Interviewer: The target is a putative transcriptional regulator from Fervidobacterium: MWFVVDYHSPVPIYVQIKEKVKVLILSGKLKPGDFLPSIRTLAKDLGVNVNTVARAYRELELEGVIRAERGEGYTVVGLENAVHEKIKQQIITELESVLRRCKELKIDKSTVFSLVEKIYQQSTQSSHQYKEGENNGN

The starting binder is a nanobody: QVQLQESGGGLVQPGGSLRLSCAASGTIFSELDLGWYRQAPGKERELVASITPKDYIIYAESVEGRFTISRDNVKNTLYLQMNSLKPEDTAMYYCRDILSGSWGQGTQVTVSS

In silico complex, binder last:
């Protein structure tokens, strides 16, 4: 399973696929030269029409993010730095929108901070104390 | 299994025109999601234009306004009309069935004075 899509989102499924591929590239889980799943395999895994995946791949190809290979597959080309910054800014804007709704619903600030700590602790680099005493390779 | 055969390539002067054809067999042509790709010497294959069964068309920015993709479901043939050709358009041109990933053999287009 590469990722999941939300059938009930107002965002079209092919757009969701494009954005999740770009996030995988940005996070380093997909690297330049890596193969993506075939259109048919990804469509089966996501439970979506093959034409939806084909559209997503075709648009990613025109954007220079992926490339069709001489065989049957696609490989990652990468993202330009400007695209990296645009994606990060979009995510920050979404976070602000969610936090404003938390404030409107009077969700306690400490609850939000606890969630941030939990999520960042999974992916956060070791502190300098860890470097001095042990290697914590989370 | 789809079979694809390109034709119509050749040598042309800058500013000239060519019309490429891709004959398809071995499947229902009107249901194919088809694309034209090109590969210049020393470069990777790149998508030039594509057309869906419902005639939704996408072009690469470098060819938009100069190239026209179309299909003839009676003749089972995909076309690429190439106008205002530039030396940068010199490449081997391939048609592709996008869903299966099948490629044609290619037809050479050379634009030189």
């Amino acid at each position: 399973m590469w990722f999941v899509v939300d059938y009930h989102s107002p965002v079209p499924i092919y757009v969701q696929i494009k954005e999740k591929v770009k996030v995988l590239i940005l996070s380093g889980k997909l690297k330049p030269g890596d193969f993506l799943p075939s259109i048919r395999t990804l469509a089966k895994d996501l439970g979506v029409n093959v034409n939806t995946v084909a559209r997503a791949y075709r648009e990613l190809e025109l954007e220079g993010v992926i490339r069709a290979e001489r065989g049957e597959g696609y490989t990652v080309v990468g993202l330009e730095n400007a695209v990296h910054e645009k994606i990060k800014q979009q995510i920050i804007t979404e976070l602000e929108s969610v936090l404003r709704r938390c404030k409107e619903l009077k969700i306690d600030k400490s609850t939000v901070f606890s969630l941030v700590e939990k999520i960042y602790q999974q992916s956060t680099q070791s502190s300098h104390q860890y470097k001095e005493g042990e290697n914590n390779g989370n | 299994q789809v079979q694809l055969q390109e034709s119509g390539g050749g040598l042309v002067q800058p500013g000239g025109s060519l019309r490429l054809s891709c004959a398809a067999s071995g499947t229902i042509f009107s249901e194919l999601d088809l694309g034209w790709y090109r590969q210049a010497p020393g470069k990777e294959r790149e998508l030039v234009a594509s057309i869906t069964p419902k005639d939704y068309i996408i072009y690469a920015e470098s060819v938009e306004g100069r190239f026209t993709i179309s299909r003839d479901n009676v003749k089972n043939t995909l076309y690429l009309q190439m106008n205002s050709l530039k030396p940068e358009d010199t490449a081997m041109y391939y048609c592709r069935d996008i869903l299966s990933g099948s490629w044609g053999q290619g037809t050479q287009v050379t634009v030189s004075s």

Where do they meet?

Designer: On a target surface made of helical residues, including Arg58, Glu61 and Leu62, and the strands and loop from Arg67 to Tyr74. The nanobody's framework supplies much of the contact: Tyr37 hydrogen-bonds to target Glu61, Leu47 lies against the helix, and Trp103 hydrogen-bonds to the target loop's backbone. Numbering is sequential along each chain and follows no antibody scheme. All structures and outcomes here are computed, not measured, and real binding may differ.

Interviewer: Take Ile98→Trp in the binder's CDR3. The isoleucine only grazes target Ile39, Arg58 and Tyr74. What happens?

Designer: The variant ranks worse than the start, and it cannot be placed on the target with confidence. Light contact need not mean spare room, and the indole may be too bulky.

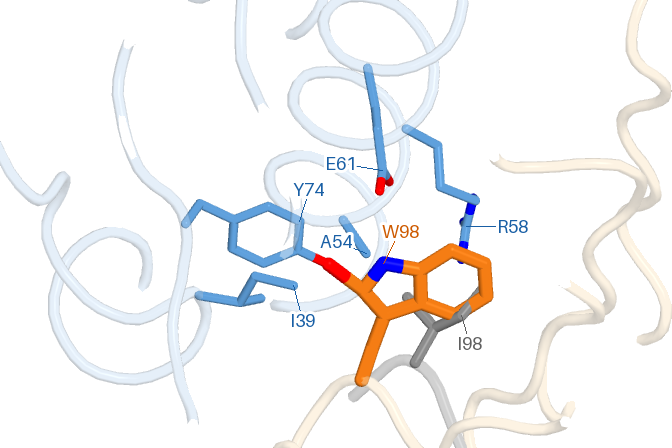
Ile98→Trp near target Ile39, Arg58 and Tyr74, with the old side chain gray, the new one orange and target residues blue. Only one of the repeated predictions is pictured each time, with dashes for its possible hydrogen bonds; only those that persist from model to model count as bonds in the text.

Interviewer: What about Ile58→Phe with Ser100→Phe? In CDR2, Ile58 rests on target Leu62, while Ser100 in CDR3 brushes target Arg40 and Glu72.

Designer: The pair underperforms in silico and yields no reliable pose. One ring might crowd the helix, or the other might suit its charged neighbours poorly, but their effects can't be separated.

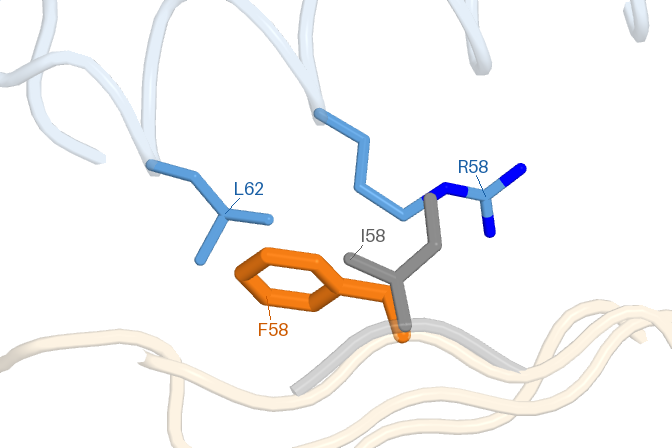
Ile58→Phe near target Arg58 and Leu62, overlaid on the earlier design's pose.

Interviewer: Asp33 in CDR1 forms a salt bridge with target Arg58. How does Asp33→Gln fare?

Designer: It is predicted to be deleterious, and the binder's placement becomes uncertain. Glutamine removes the charge and lengthens the side chain, probably with nothing to compensate. The starting design remains the current lead.

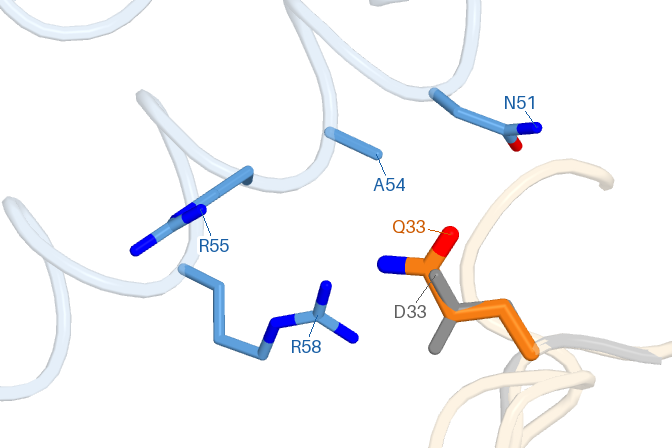
Asp33→Gln near target Asn51, Arg55 and Arg58, overlaid on the earlier design's pose.

Interviewer: Thr52 in CDR2 just reaches that same arginine. And Thr52→Asp?

Designer: That comes out ahead in the prediction and becomes the current lead. The aspartate still only skims target Arg58, but binder Tyr56 gains a hydrogen bond to target Glu59, and binder Trp103 now leans on target Glu69. A negative charge near the arginine may help the surrounding interface settle.

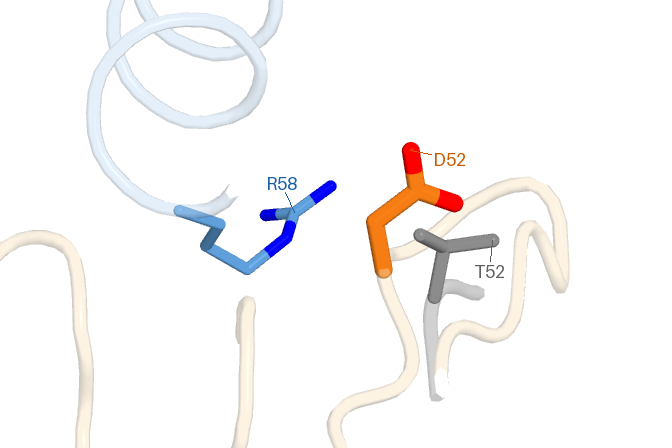
Thr52→Asp beside target Arg58.

Interviewer: Besides its bond to target Glu59, binder Tyr56 hydrogen-bonds to target Arg55 and lies against it. What does Tyr56→Asp do?

Designer: Predicted binding is weaker, so tyrosine stays. Aspartate keeps only a faint contact with target Arg55. Its charge is complementary, but it seems too short to reproduce the ring's interactions.

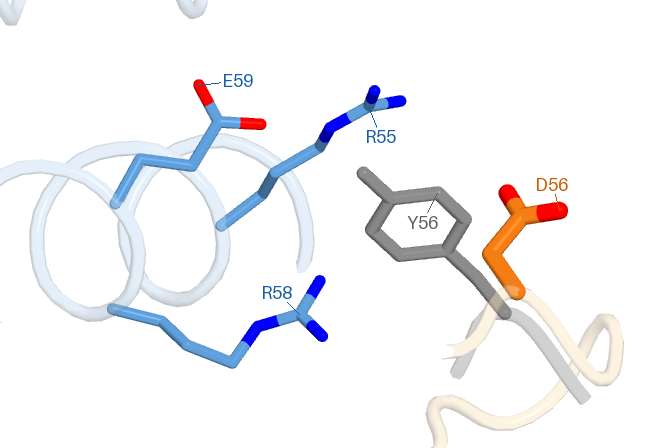
Tyr56→Asp near target Arg55, Arg58 and Glu59.

Interviewer: Back in CDR3, Ser100 makes only slight contact with target Glu72. How about Ser100→Asp?

Designer: This mutation is predicted to be beneficial and joins Asp52 in the current lead. The new carboxylate forms a salt bridge with target Arg40, which likely explains the gain: a nearly idle position now has a charged partner.

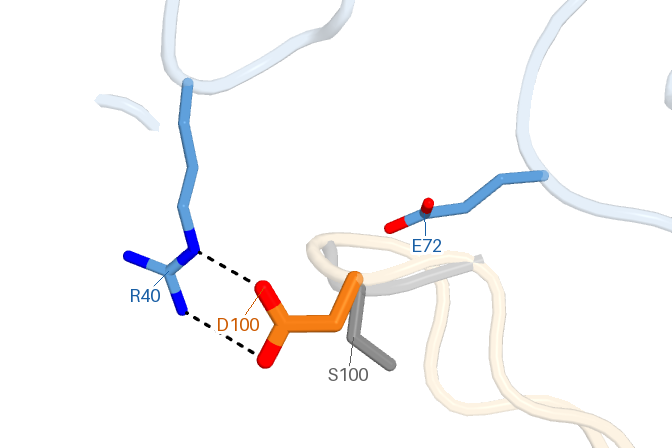
Ser100→Asp near target Arg40 and Glu72.

Interviewer: Suppose Leu99→Met comes with Asp100→Arg. The leucine sits against target Val50, and the aspartate holds that salt bridge.

Designer: The variant ranks far worse, with no dependable pose. Arginine puts a positive charge where target Arg40 had a negative partner, so repulsion is plausible. Swapping a branched leucine for flexible methionine could also contribute.

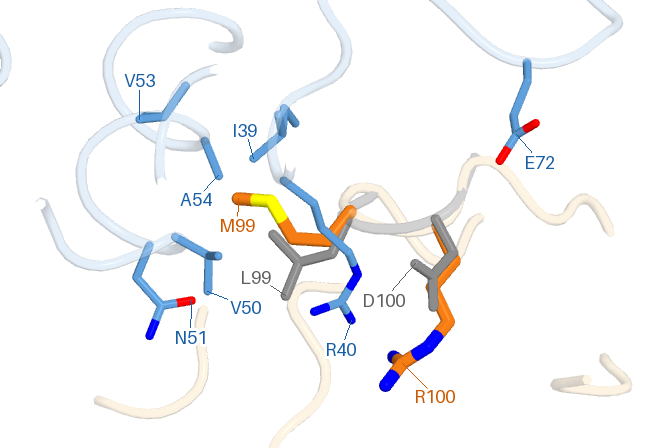
Leu99→Met and Asp100→Arg near target Ile39, Arg40 and Val50, overlaid on the earlier design's pose.

Interviewer: And Asp52→Gln with Gly101→Thr? Binder Asp52 lightly touches target Arg58, and Gly101 in CDR3 grazes target Gly71 and Glu72.

Designer: Together they come out far behind in the prediction, and the docking is uncertain. Glutamine gives up the charge near the arginine, while threonine adds a branched side chain beside the target's loop. Either could be responsible.

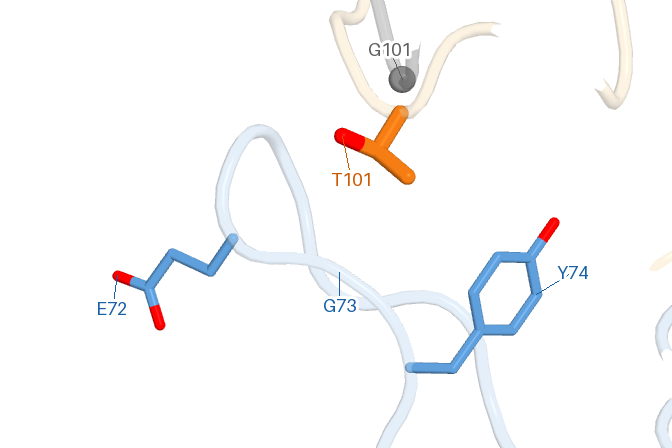
Gly101→Thr near target Glu72, Gly73 and Tyr74.

Interviewer: What if that glycine, at the edge of target Gly71 and Glu72, changes alone, as Gly101→Ser?

Designer: It ranks worse, so glycine is kept. Serine nestles against target Glu72, but binder Trp103 loses its hydrogen bond to the backbone of target Glu69. Even a small side chain here may shift how CDR3 and the tryptophan meet the loop.

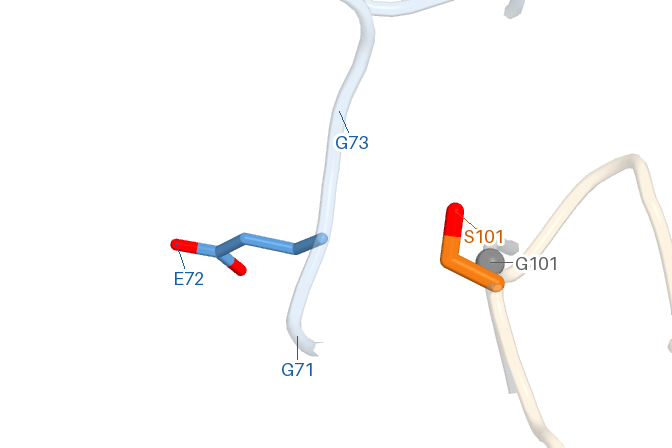
Gly101→Ser beside target Gly71, Glu72 and Gly73.

Interviewer: Arg96 in CDR3 hydrogen-bonds to target Tyr74 and presses against it. Where does Arg96→Lys land?

Designer: It underperforms the current lead in silico. Lysine retains the charge and the hydrogen bond but loses the packing. That suggests arginine's broad, flat guanidinium group fits the tyrosine in a way a small amine cannot.

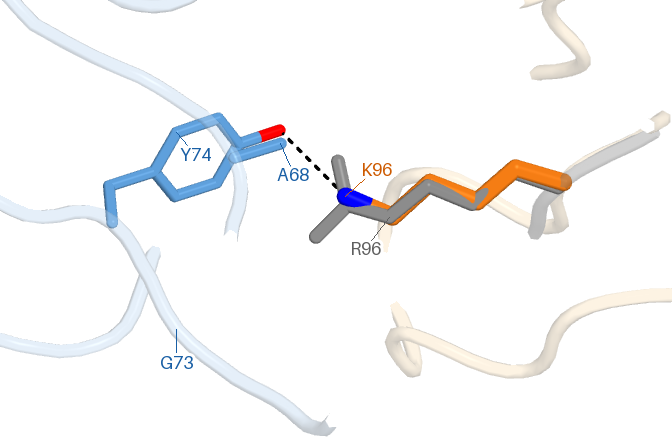
Arg96→Lys near target Ala68, Gly73 and Tyr74.

Interviewer: Binder Ile58 now rests on both Arg58 and Leu62 of the target. What comes of Ile58→Thr?

Designer: It is predicted to be neutral, and the current lead is unchanged. The smaller threonine hardly reaches either residue, so isoleucine's packing appears to add little in this design.

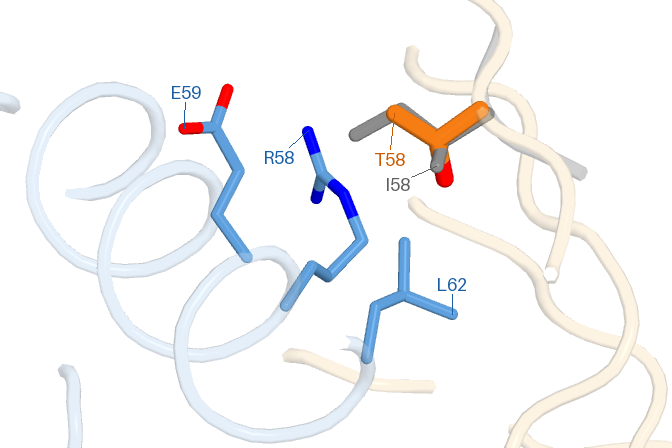
Ile58→Thr near target Arg58, Glu59 and Leu62.

Interviewer: And Ile58→Leu, starting from those same contacts?

Designer: Predicted binding is stronger, and leucine is carried forward. It lies against target Arg58 and Leu62 just as isoleucine does, so the contacts alone don't explain the gain. Branching farther from the backbone may give a more comfortable fit against the helix.

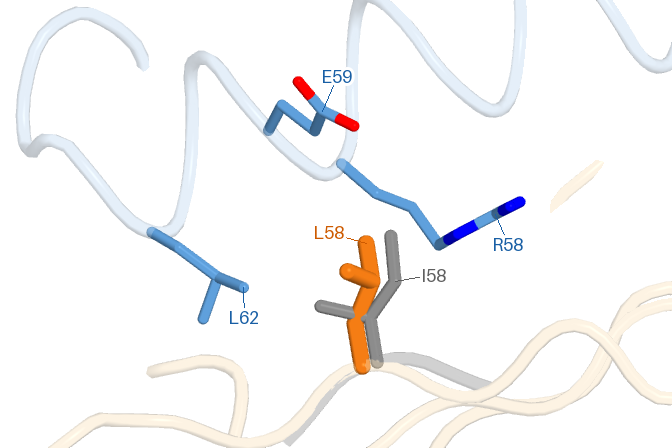
Ile58→Leu near target Arg58, Glu59 and Leu62.

Interviewer: With leucine in place, binder Tyr56 still lies on target Arg55 and hydrogen-bonds to it and to Glu59. How does Tyr56→Asp do in this setting?

Designer: It ranks about level with the current lead, which keeps its tyrosine. Aspartate again only brushes target Arg55, so the contacts don't reveal why the earlier penalty disappears. The tyrosine's value seems to depend on the rest of the binder.

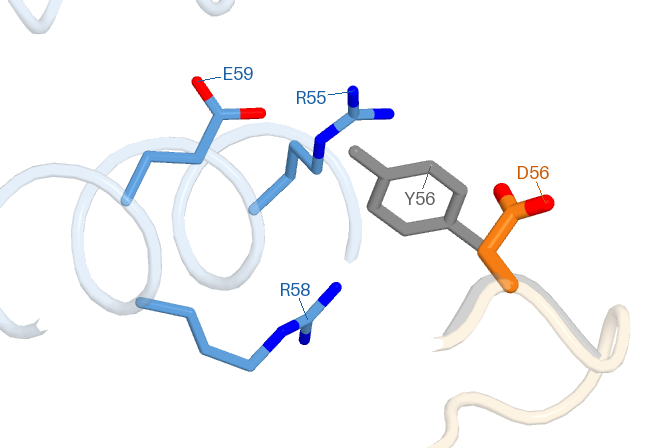
Tyr56→Asp beside target Arg55, Arg58 and Glu59.

Interviewer: Lys54 in CDR2 has no consistent contact with the target. What about Lys54→Asp?

Designer: Predicted binding is essentially unchanged, and the mutation isn't adopted. Aspartate finds no lasting partner either. The position is probably too far from the target for a charge reversal to matter.

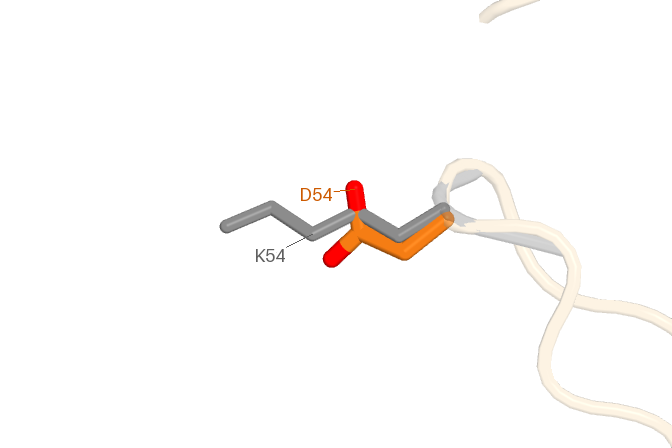
Lys54→Asp, with no target residue close enough to be drawn.

Interviewer: Consider Asp33→Thr with Ile51→Thr. Binder Asp33 has its salt bridge to target Arg58, while Ile51 in CDR2 makes no stable target contact.

Designer: This variant outperforms the current lead in silico and replaces it. Thr33 hydrogen-bonds to target Asn51 and rests against target Arg58, which Thr51 just reaches. Binder Tyr56 also gains a backbone hydrogen bond to that arginine.

Unlike glutamine earlier, compact threonine may repay the lost bridge with new contacts, and binder Asp52 now offers a negative charge nearby. Still, neither mutation can be credited alone.

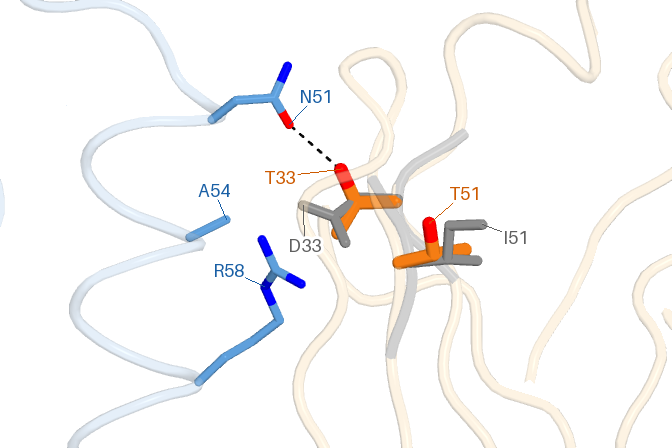
Asp33→Thr and Ile51→Thr near target Asn51, Ala54 and Arg58.

Interviewer: How about Leu58→Ile with Leu99→Phe? Binder Leu58 now lies across target Arg58, Glu59 and Leu62, and Leu99 sits on target Val50.

Designer: Predicted binding is far weaker, so both leucines stay. Phenylalanine spreads over target Ile39, Val50, Asn51 and Ala54, while isoleucine loses the packing against target Glu59. The bond from binder Thr33 to target Asn51 disappears, as does binder Tyr56's backbone bond to target Arg58. The ring may gain contact by displacing its neighbours, although the variant also undoes the favorable change at position 58.

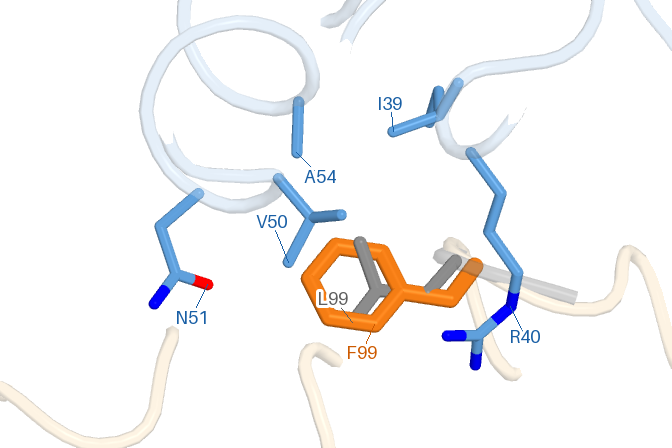
Leu99→Phe near target Ile39, Val50, Asn51 and Ala54.

Interviewer: And Leu58→Trp alone, at that patch of target Arg58, Glu59 and Leu62?

Designer: It is predicted to be strongly deleterious, and no trustworthy pose emerges. The indole is probably too large for a space that accommodates threonine, isoleucine or leucine. The earlier variant with phenylalanine here fits that reading, though it carries a second mutation.

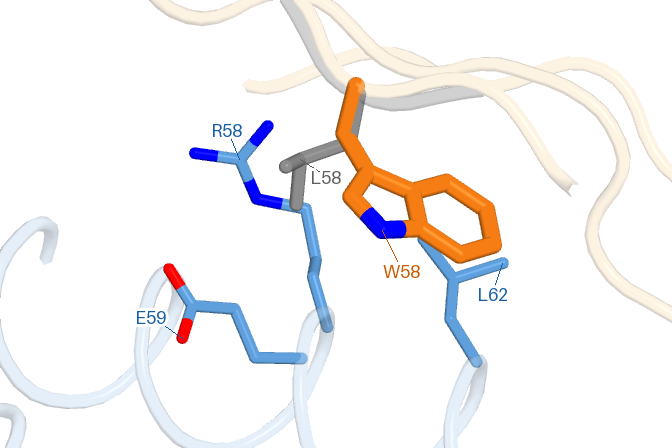
Leu58→Trp near target Arg58, Glu59 and Leu62, overlaid on the earlier design's pose.

Interviewer: Which design is best overall?

Designer: The one carrying Asp33→Thr, Ile51→Thr, Thr52→Asp, Ile58→Leu and Ser100→Asp. It ranks far better than the start, and its interface is predicted with confidence.

Its sequence is: QVQLQESGGGLVQPGGSLRLSCAASGTIFSELTLGWYRQAPGKERELVASTDPKDYILYAESVEGRFTISRDNVKNTLYLQMNSLKPEDTAMYYCRDILDGSWGQGTQVTVSS

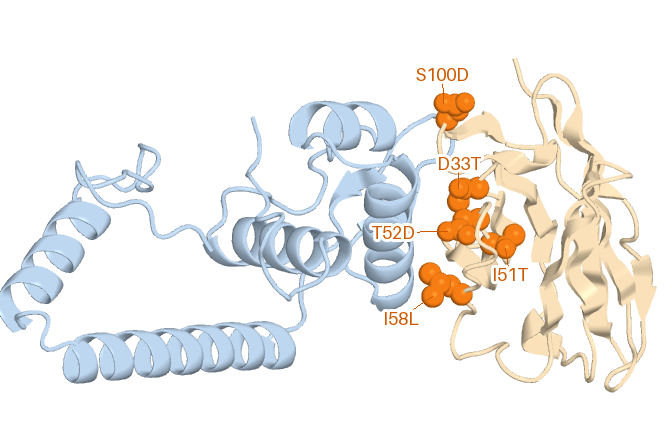
The whole final complex, with the target pale blue, the binder pale orange and side chains that differ from the start as orange spheres.

Interviewer: So what does this target want from a binder?

Designer: The predictions favor surrounding target Arg58 with both polar partners and modest nonpolar surfaces. In the final model, binder Asp52 forms a salt bridge with it, Ser50 and the Tyr56 backbone supply hydrogen bonds, and Thr33, Leu47, Leu58 and Ile98 pack around it. Leucine is the preferred side chain at binder position 58.

In CDR3, they favor aspartate at 100 for target Arg40, arginine at 96 against target Tyr74, leucine at 99 on target Val50, and glycine at 101. The framework aromatics Tyr37 and Trp103 engage target Glu61 and the target loop, respectively, though no variant tests them.

They disfavor tryptophan at binder positions 58 and 98 and even a small side chain at 101. Phenylalanine at 58, 99 or 100 and arginine at 100 also look risky, but that evidence comes only from paired mutations. At this site, extra contact is not expected to help when it costs the hydrogen bonds around it.